Engineer: The target is the Conserved oligomeric Golgi complex subunit 4 C-terminal domain-containing protein from Agaricomycetes.

Target sequence: MSHLEQLIRELVDNPLIITYFIEQDQPLVKTHLSSLSSLTSRIKSALRSGIEQLFNQLLRPKLRTFIPDIYKDISYVLDEDGYAAADLQDLTRKRFIKAWDALIDGYKDTFSEANYRLFIGLVLDVLLRPWEKYVMGLKYTELGAVRFDRDLRAIIAYLSSQTTFGDIREKFLRLQQISTLLNLDADEDIDEFYNGSGISWKIGRHEAKAIAALKI

Starting minibinder: SDDEEFEKQYAKQKLVSAKEKIKIALKQLEELIEDDDFDDEKKIKFIKRLYNKAYEKIEEIYENYPELFSEEILEEIEEVKYRWNKALEKQ

Predicted starting complex, target first:
């Protein structure tokens, strides 16, 4: 599909093609090139609509419990022994991979790379806000916050390995910033850090204070 | 005393945390250098702040509780520091 679309685009956008025809025929050639471009656009729209309909009928209902399930019986209130056990078991990463693969299995080989990217984007868009809400309902010790950060980074690394598109990390910016704020040193002034960091924060100041309050 | 043992256990947890934080910062710096993207100066400055804070915590713990640092832990920290300095030379 993408090679055909690129070929059609090159034909339509090439001003030299029309010059090979006599002036009497040039309007007809323009009409056919425009019709071909319109057909390509309609095919892309129909595929996108079909993917969205498939997602809404088959996958969206399954996503309701996705985040709670990967964190089931996992605590980020950890001491040294709990941290070591969590590191050895690595449950959050393993559960995510298993649940993600089960959710996506069968679609990877069916879709073109572009349609697969669209599909993954739809899944993540549904998961990310509930994910933020879930982690904001937890409590974290010093070592728990470190473990949460490692778990989140491992999930992002897995998802990045599953797609050739580099926009996965951008979708996770808010969750990564939540993790950064959870891992600030106890003697670090959040207001001073927030103002002095020099990066663009997606997390607001009132949210940052709520996040800091999750540490015990 | 009980207070001294409590403070030593707290320091031990902070050491584990700080060691992981310098490793995280190192991976972020190495990835940024390999991917030439965005405003590298702002991102590098932010990553340096995270590393320096964690490393300062490690030094503070070493000054007060050197007995918490096995040879394995010291080698681990020195390896991270070596890689950190190498990564900074490349920017």
């Amino acid at each position: 599909m993408s090679h055909l679309e690129q070929l059609i685009r090159e034909l339509v956008d090439n001003p030299l093609i029309i010059t090979y025809f006599i002036e009497q025929d040039q309007p007809l050639v323009k009409t056919h090139l425009s019709s071909l471009s319109s057909l390509t656009s309609r095919i892309k729209s129909a595929l996108r609509s079909g993917i969205e309909q498939l997602f809404n009928q088959l996958l969206r209902p399954k996503l309701r419990t996705f985040i709670p399930d990967i964190y089931k019986d996992i605590s980020y209130v950890l001491d040294e022994d709990g941290y070591a056990a969590a590191d050895l078991q690595d449950l959050t990463r393993k559960r995510f991979i298993k649940a993600w693969d089960a959710l996506i299995d069968g679609y990877k080989d069916t879709f073109s790379e572009a349609n697969y990217r669209l599909f993954i984007g739809l899944v993540l868009d549904v998961l990310l806000r509930p994910w933020e809400k879930y982690v904001m309902g937890l409590k974290y010790t010093e070592l728990g916050a470190v473990r949460f950060d490692r778990d989140l980074r491992a999930i992002i690394a897995y998802l990045s390995s599953q797609t050739t598109f580099g926009d996965i990390r951008e979708k996770f910016l808010r969750l990564q910033q939540i993790s950064t704020l959870l891992n600030l040193d106890a003697d670090e002034d959040i207001d001073e850090f927030y103002n002095g960091s020099g990066i663009s924060w997606k997390i607001g100041r009132h949210e940052a204070k709520a996040i800091a309050a999750l540490k015990i | 005393s009980d207070d001294e043992e409590f403070e030593k256990q707290y320091a031990k947890q902070k050491l584990v945390s700080a060691k992981e934080k310098i490793k995280i910062a190192l991976k972020q710096l190495e990835e940024l250098i390999e991917d030439d993207d965005f405003d590298d100066e702002k991102k590098i400055k932010f990553i340096k702040r995270l590393y320096n804070k964690a490393y300062e915590k490690i030094e503070e713990i070493y000054e007060n509780y050197p007995e918490l640092f096995s040879e394995e832990i010291l080698e681990e920290i020195e390896e991270v520091k070596y890689r950190w300095n190498k990564a900074l030379e490349k920017q």

Analyst: All structures and binding outcomes here are computer predictions, not measurements.

Engineer: The first design combines S17A and L50H. On the binder's first helix, Ser17 sits against target Glu142 and hydrogen-bonds to it. On its second, Leu50 grazes target Phe193. What happens?

Analyst: Computed binding goes down sharply, so the starting design remains the template, the best so far and the one we build on. Ala17 still meets Glu142 but has no hydroxyl for the hydrogen bond, and His50 only brushes Phe193. Salt bridges from binder Lys14 to target Asp185 and binder Lys53 to target Glu188 also disappear. Either change could be responsible.

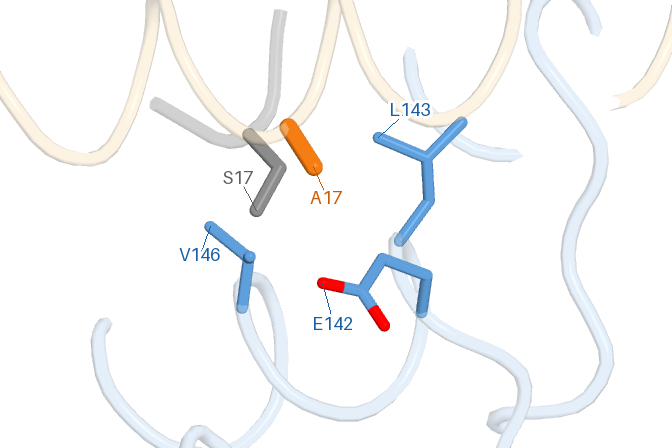
S17A, with the old side chain in gray, the new one in orange, and target Glu142, Leu143 and Val146 in blue. Here and below, any dashes link polar atoms that lie close in one sampled model; the text follows the consensus of the predictions, so the two can differ.

Engineer: What about K27E? Binder Lys27, on the first helix, has no stable partner on the target.

Analyst: The predicted effect is positive, and this becomes the template. Glu27 forms a salt bridge with target Arg150. An acid probably suits this arginine-bearing surface better than another positive charge does.

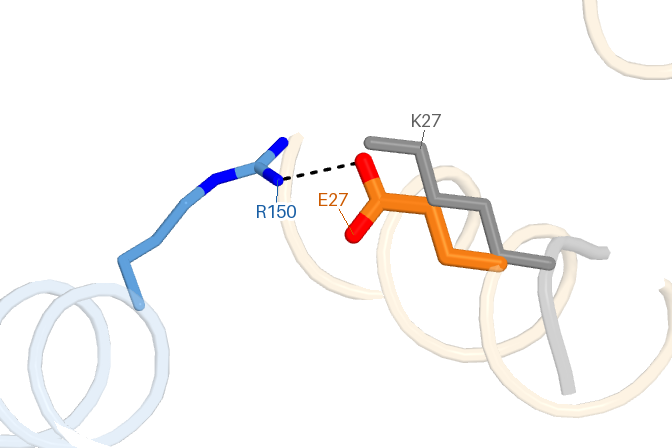
K27E, shown with target Arg150.

Engineer: In that template, binder Gln13 on the first helix rests against target Leu143. What does Q13E do?

Analyst: Predicted affinity is about level, so Gln13 stays. Glu13 makes only glancing contact with target Asp79 and Leu143, while binder Lys12 gains a salt bridge to target Glu80. The looser packing and the new bridge may offset each other.

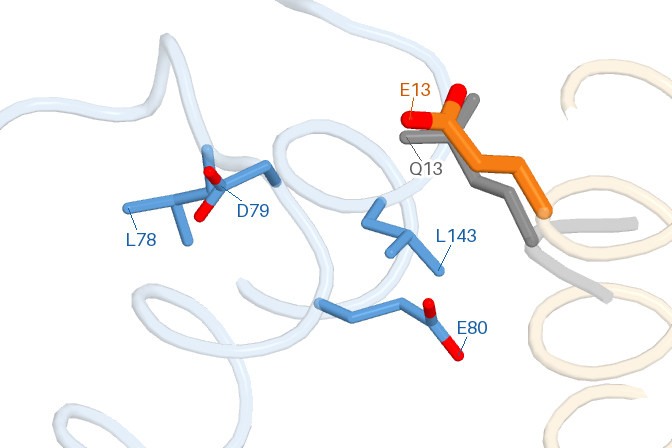
Q13E among target Leu78, Asp79, Glu80 and Leu143.

Engineer: Binder Leu50 now lies against target Phe193. How does L50K fare?

Analyst: It is predicted to diminish binding, and the template keeps leucine. Lys50 holds no lasting contact, and binder Phe46 loses its packing against target Trp201. In this template, the charged side chain seems to loosen the fit against the aromatic patch.

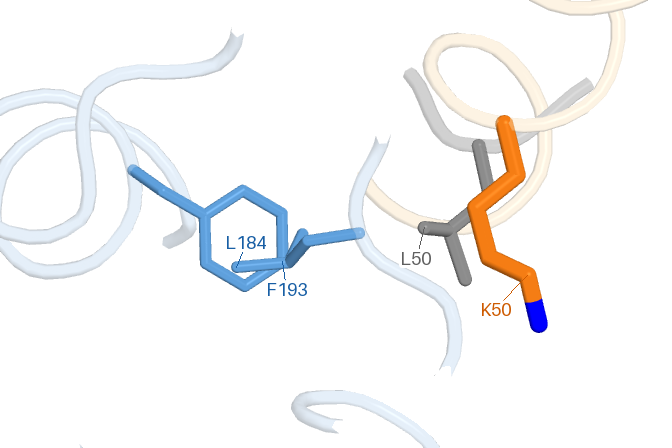
L50K with target Leu184 and Phe193.

Engineer: And K12M? Binder Lys12, on the first helix, leans on target Glu80.

Analyst: Computed binding hardly moves, and the template stands. Met12 only skims Glu80, which suggests that the lysine's contact contributes little here.

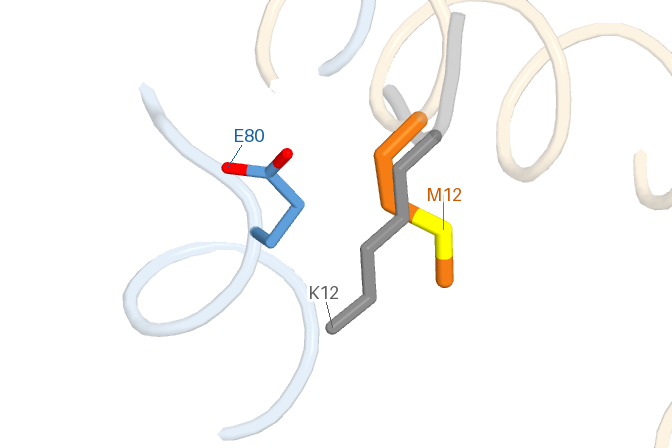
K12M, shown with target Glu80.

Engineer: Next come E20D and R49L together. Binder Glu20, on the first helix, hydrogen-bonds to target Tyr83, lies against Tyr83 and Val146, and bridges to Arg150. Binder Arg49, on the second, contacts target Glu192, Phe193 and Gly196, with a salt bridge to Glu192 and hydrogen bonds to the backbones of Glu192 and Gly196.

Analyst: Predicted affinity is higher, and both changes enter the template. The shorter Asp20 keeps the Tyr83 and Arg150 interactions but leaves Val146. Leu49 sits against Glu192 and Phe193 without arginine's polar bonds. Elsewhere, binder Val16 gains contact with target Tyr83, binder Lys45 hydrogen-bonds to the backbone of target Gly196, and binder Glu27 loses its bridge to target Arg150. Leucine may suit the aromatic patch, or aspartate may let the first helix settle better, but their effects cannot be separated.

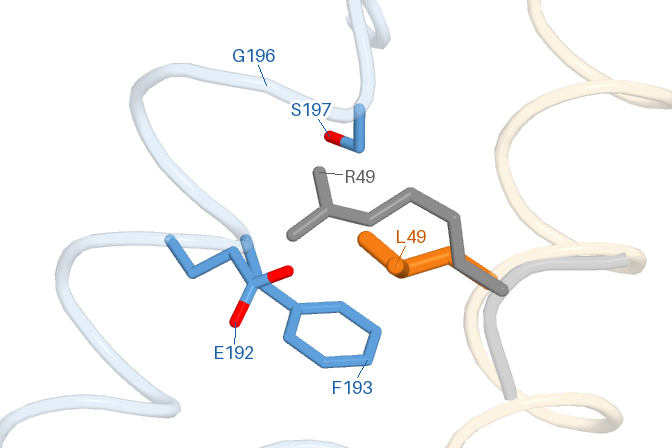
R49L with target Glu192, Phe193, Gly196 and Ser197.

Engineer: What about V16L with K19R, both on the binder's first helix? Val16 touches target Tyr83 and Leu143, while Lys19 has no consistent contact.

Analyst: The pair brings a predicted gain and becomes the template. Leu16 rests against target Glu80 instead, and Arg19 remains unengaged. Binder Gln9 loses a hydrogen bond to target Glu80, and binder Lys21 comes near the like-charged target Lys215. These contacts don't explain the gain. Leucine generally favors helices more than valine does, which might contribute, but neither change is tested alone.

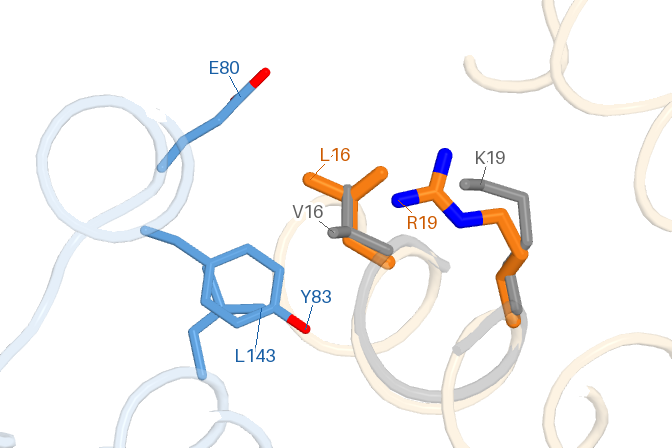
V16L and K19R with target Glu80, Tyr83 and Leu143.

Engineer: The next design has F38G and K42I. Binder Phe38 is in a loop with no regular target contact, and binder Lys42, on the second helix, meets target Gly198.

Analyst: The predicted effect is neutral, and neither is kept. Gly38 makes no lasting contact either, while Ile42 reaches target Ile199 as well as Gly198. The added hydrophobic contact may be worth little, or a more flexible loop may cancel it.

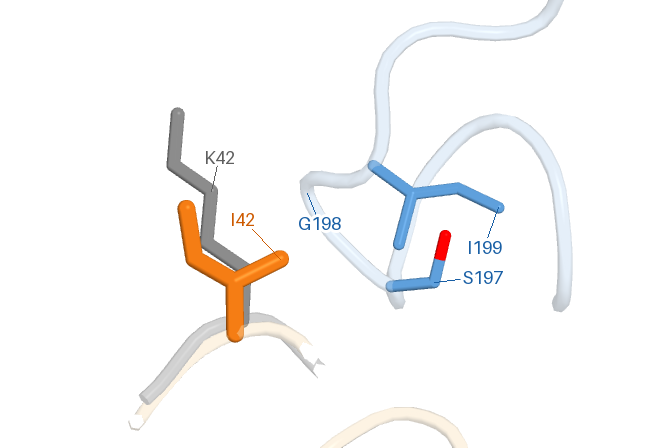
K42I with target Ser197, Gly198 and Ile199.

Engineer: How about F6Y with S17A? Binder Phe6, early in the first helix, has no firm target contact, and binder Ser17 still hydrogen-bonds to target Glu142.

Analyst: Computed binding stays about the same, so the template holds. Tyr6 finds no partner, and Ala17 lightly brushes target Glu142, Leu143 and Val146. Binder Leu49 picks up target Ser197, and binder Lys21 is no longer near target Lys215. Those shifts could compensate for the missing hydrogen bond.

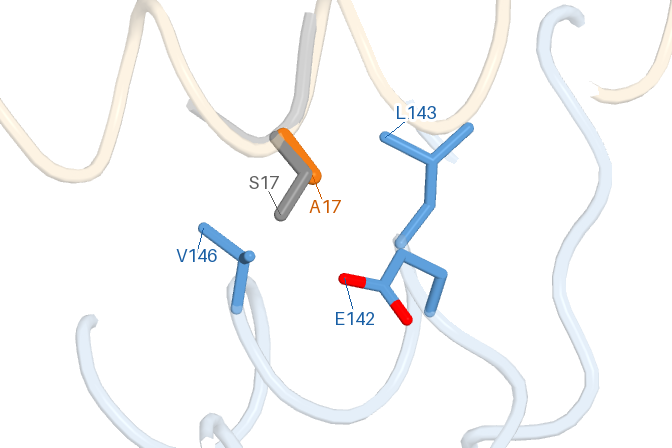
S17A among target Glu142, Leu143 and Val146.

Engineer: And S17A alone, replacing that same serine against target Glu142?

Analyst: There is no clear predicted gain or loss, and Ser17 stays. Ala17 retains the packing without the hydrogen bond, and binder Lys21 again parts from target Lys215. The hydroxyl appears dispensable here. That casts suspicion on L50H in the first design, although the template was different then.

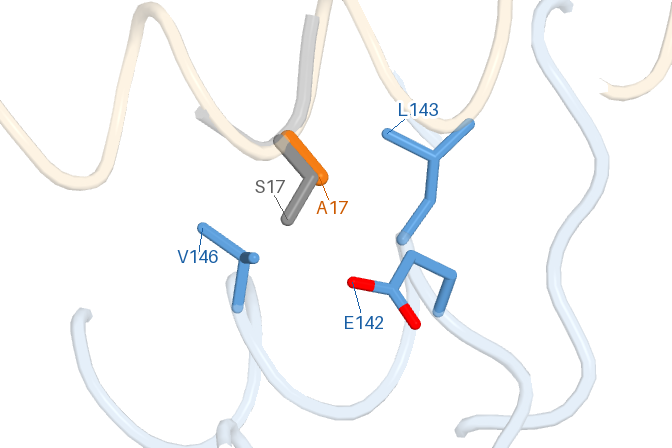
S17A, shown with target Glu142, Leu143 and Val146.

Engineer: What does Q13E do in the current template, where binder Gln13 still contacts target Leu143?

Analyst: Predicted affinity is essentially unchanged, and so the template stays. Glu13 keeps the Leu143 contact, and binder Gln9 regains its hydrogen bond to target Glu80. The similarly sized amide and acid seem interchangeable at this position.

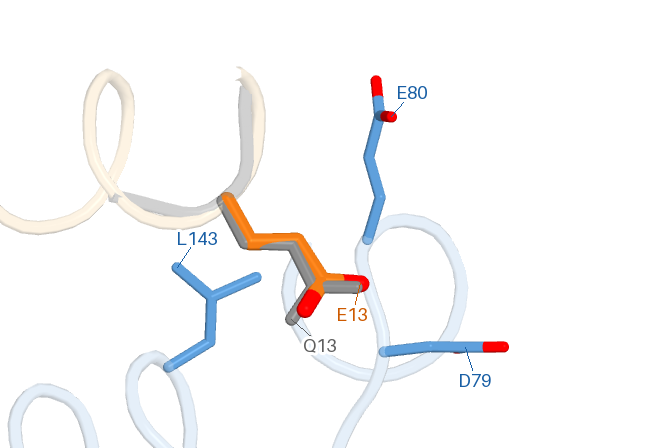
Q13E with target Asp79, Glu80 and Leu143.

Engineer: Binder Lys57, on the second helix, forms a salt bridge with target Asp185. What follows from K57R?

Analyst: Computed binding holds steady, and lysine is retained. Arg57 makes the same bridge, so either positive side chain probably serves.

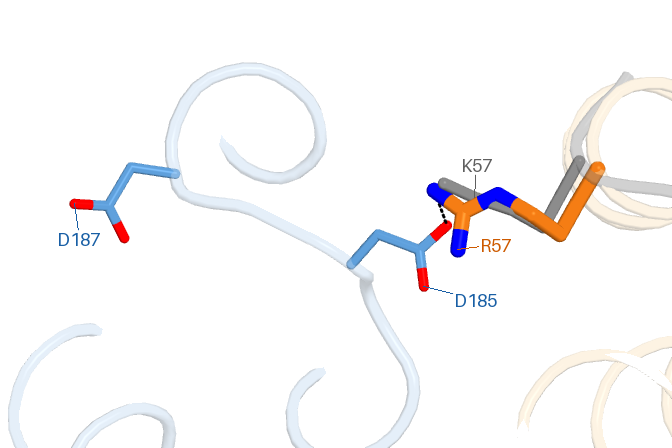
K57R with target Asp185 and Asp187.

Engineer: Now take E30Q with L50K. Binder Glu30, on the first helix, has no settled target contact, and binder Leu50 lies against target Phe193.

Analyst: The predicted effect is negligible, so neither is carried forward. Gln30 stays unengaged, but this time Lys50 keeps contact with Phe193, presumably through its hydrocarbon stem. Binder Glu27 and Glu31 also gain salt bridges to target Arg153. The retained packing and new bridges may explain why lysine is tolerated here.

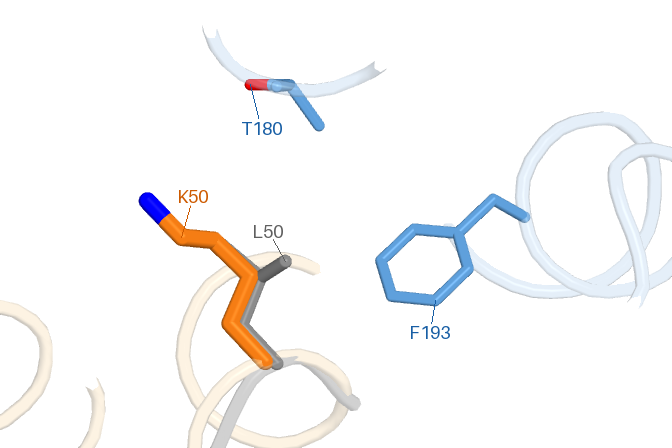
L50K with target Thr180 and Phe193.

Engineer: What if Q13E accompanies L50K? The binder's Gln13 and Leu50 touch target Leu143 and Phe193, respectively.

Analyst: Predicted affinity is comparable, and the template stands. Glu13 and Lys50 preserve those contacts, binder Gln9 hydrogen-bonds to target Glu80, and binder Glu27 and Glu31 again bridge to target Arg153. Since both designs share L50K, those bridges may reflect a shift that the lysine causes.

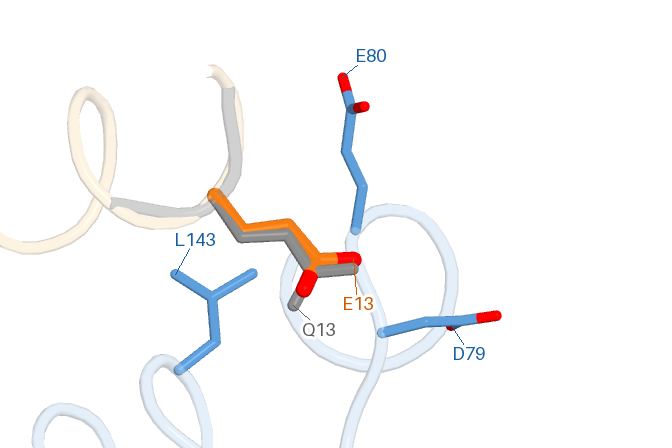
Q13E among target Asp79, Glu80 and Leu143.

Engineer: How about A18N with K42I? Binder Ala18, on the first helix, has no persistent target contact, and binder Lys42 rests on target Gly198.

Analyst: This is a large predicted loss, and neither change is adopted. The binder can no longer be placed reliably on the target, so there are no contacts to interpret. K42I was tolerated alongside F38G, making A18N the likelier cause. Asparagine is larger, more polar and less suited to helices than alanine, and it may disturb the binder's own fold.

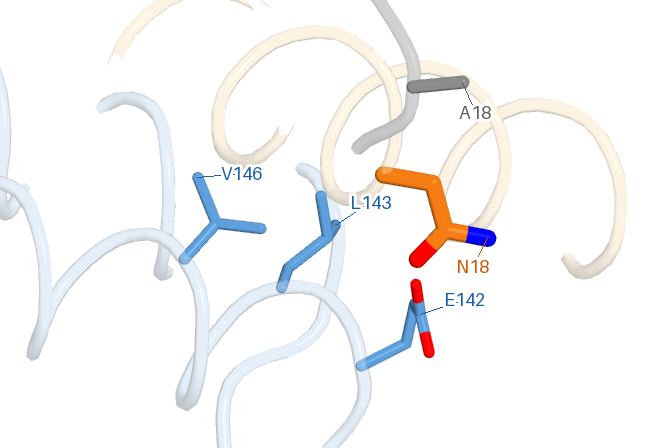
A18N laid onto the earlier design's pose, with target Glu142, Leu143 and Val146.

Engineer: Which design comes out best overall?

Analyst: The template carrying K27E, E20D, R49L, V16L and K19R. Its predicted affinity is far higher than the starting design's, and its interface is modelled with confidence.

Final sequence: SDDEEFEKQYAKQKLLSARDKIKIALEQLEELIEDDDFDDEKKIKFIKLLYNKAYEKIEEIYENYPELFSEEILEEIEEVKYRWNKALEKQ

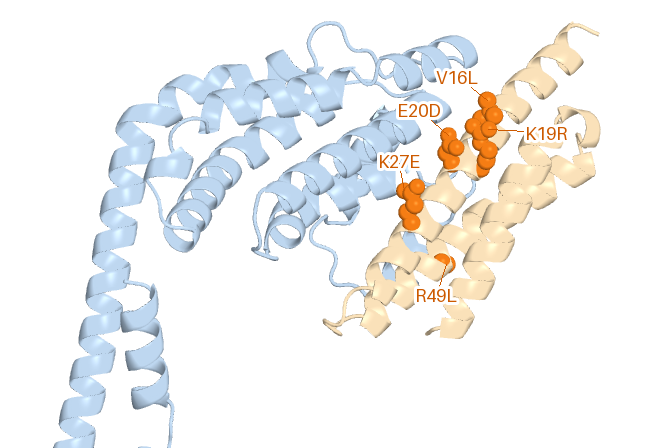
The whole final complex, with the target in pale blue, the binder in pale orange, and side chains that differ from the start as orange spheres.

Engineer: So what does this target want from a binder?

Analyst: The predictions favor a first helix that matches the target's charges. Binder Lys12, Lys14 and Lys21 face the target's acidic Glu80, Glu142 and Asp185, although methionine also serves at 12. Acids suit the target's arginines: binder Asp20 engages target Arg150 and Tyr83, and binder Glu31 pairs with target Arg169, while binder Ile24 and Gln28 lie against target Arg153. Glutamate at binder position 27 is the only change predicted to boost binding by itself. Its bridge does not persist, so removing the lysine may be part of the benefit.

On the second helix, the predictions favor hydrophobic side chains followed by positive ones. Binder Phe46, Leu49 and Leu50 gather around target Phe193, with Phe46 also reaching target Ser197, Ile199 and Trp201. Binder Lys53 and Lys57 pair with target Glu192 and Asp185.

Within the binder, Asp20 with Leu49, and Leu16 with Arg19, are supported only as pairs. The best template tolerates glutamate at 13, alanine at 17 and arginine at 57. The predictions argue for keeping alanine at 18, though that evidence comes from a paired change, and for avoiding histidine or lysine at 50, where they accompany either a predicted loss or no benefit.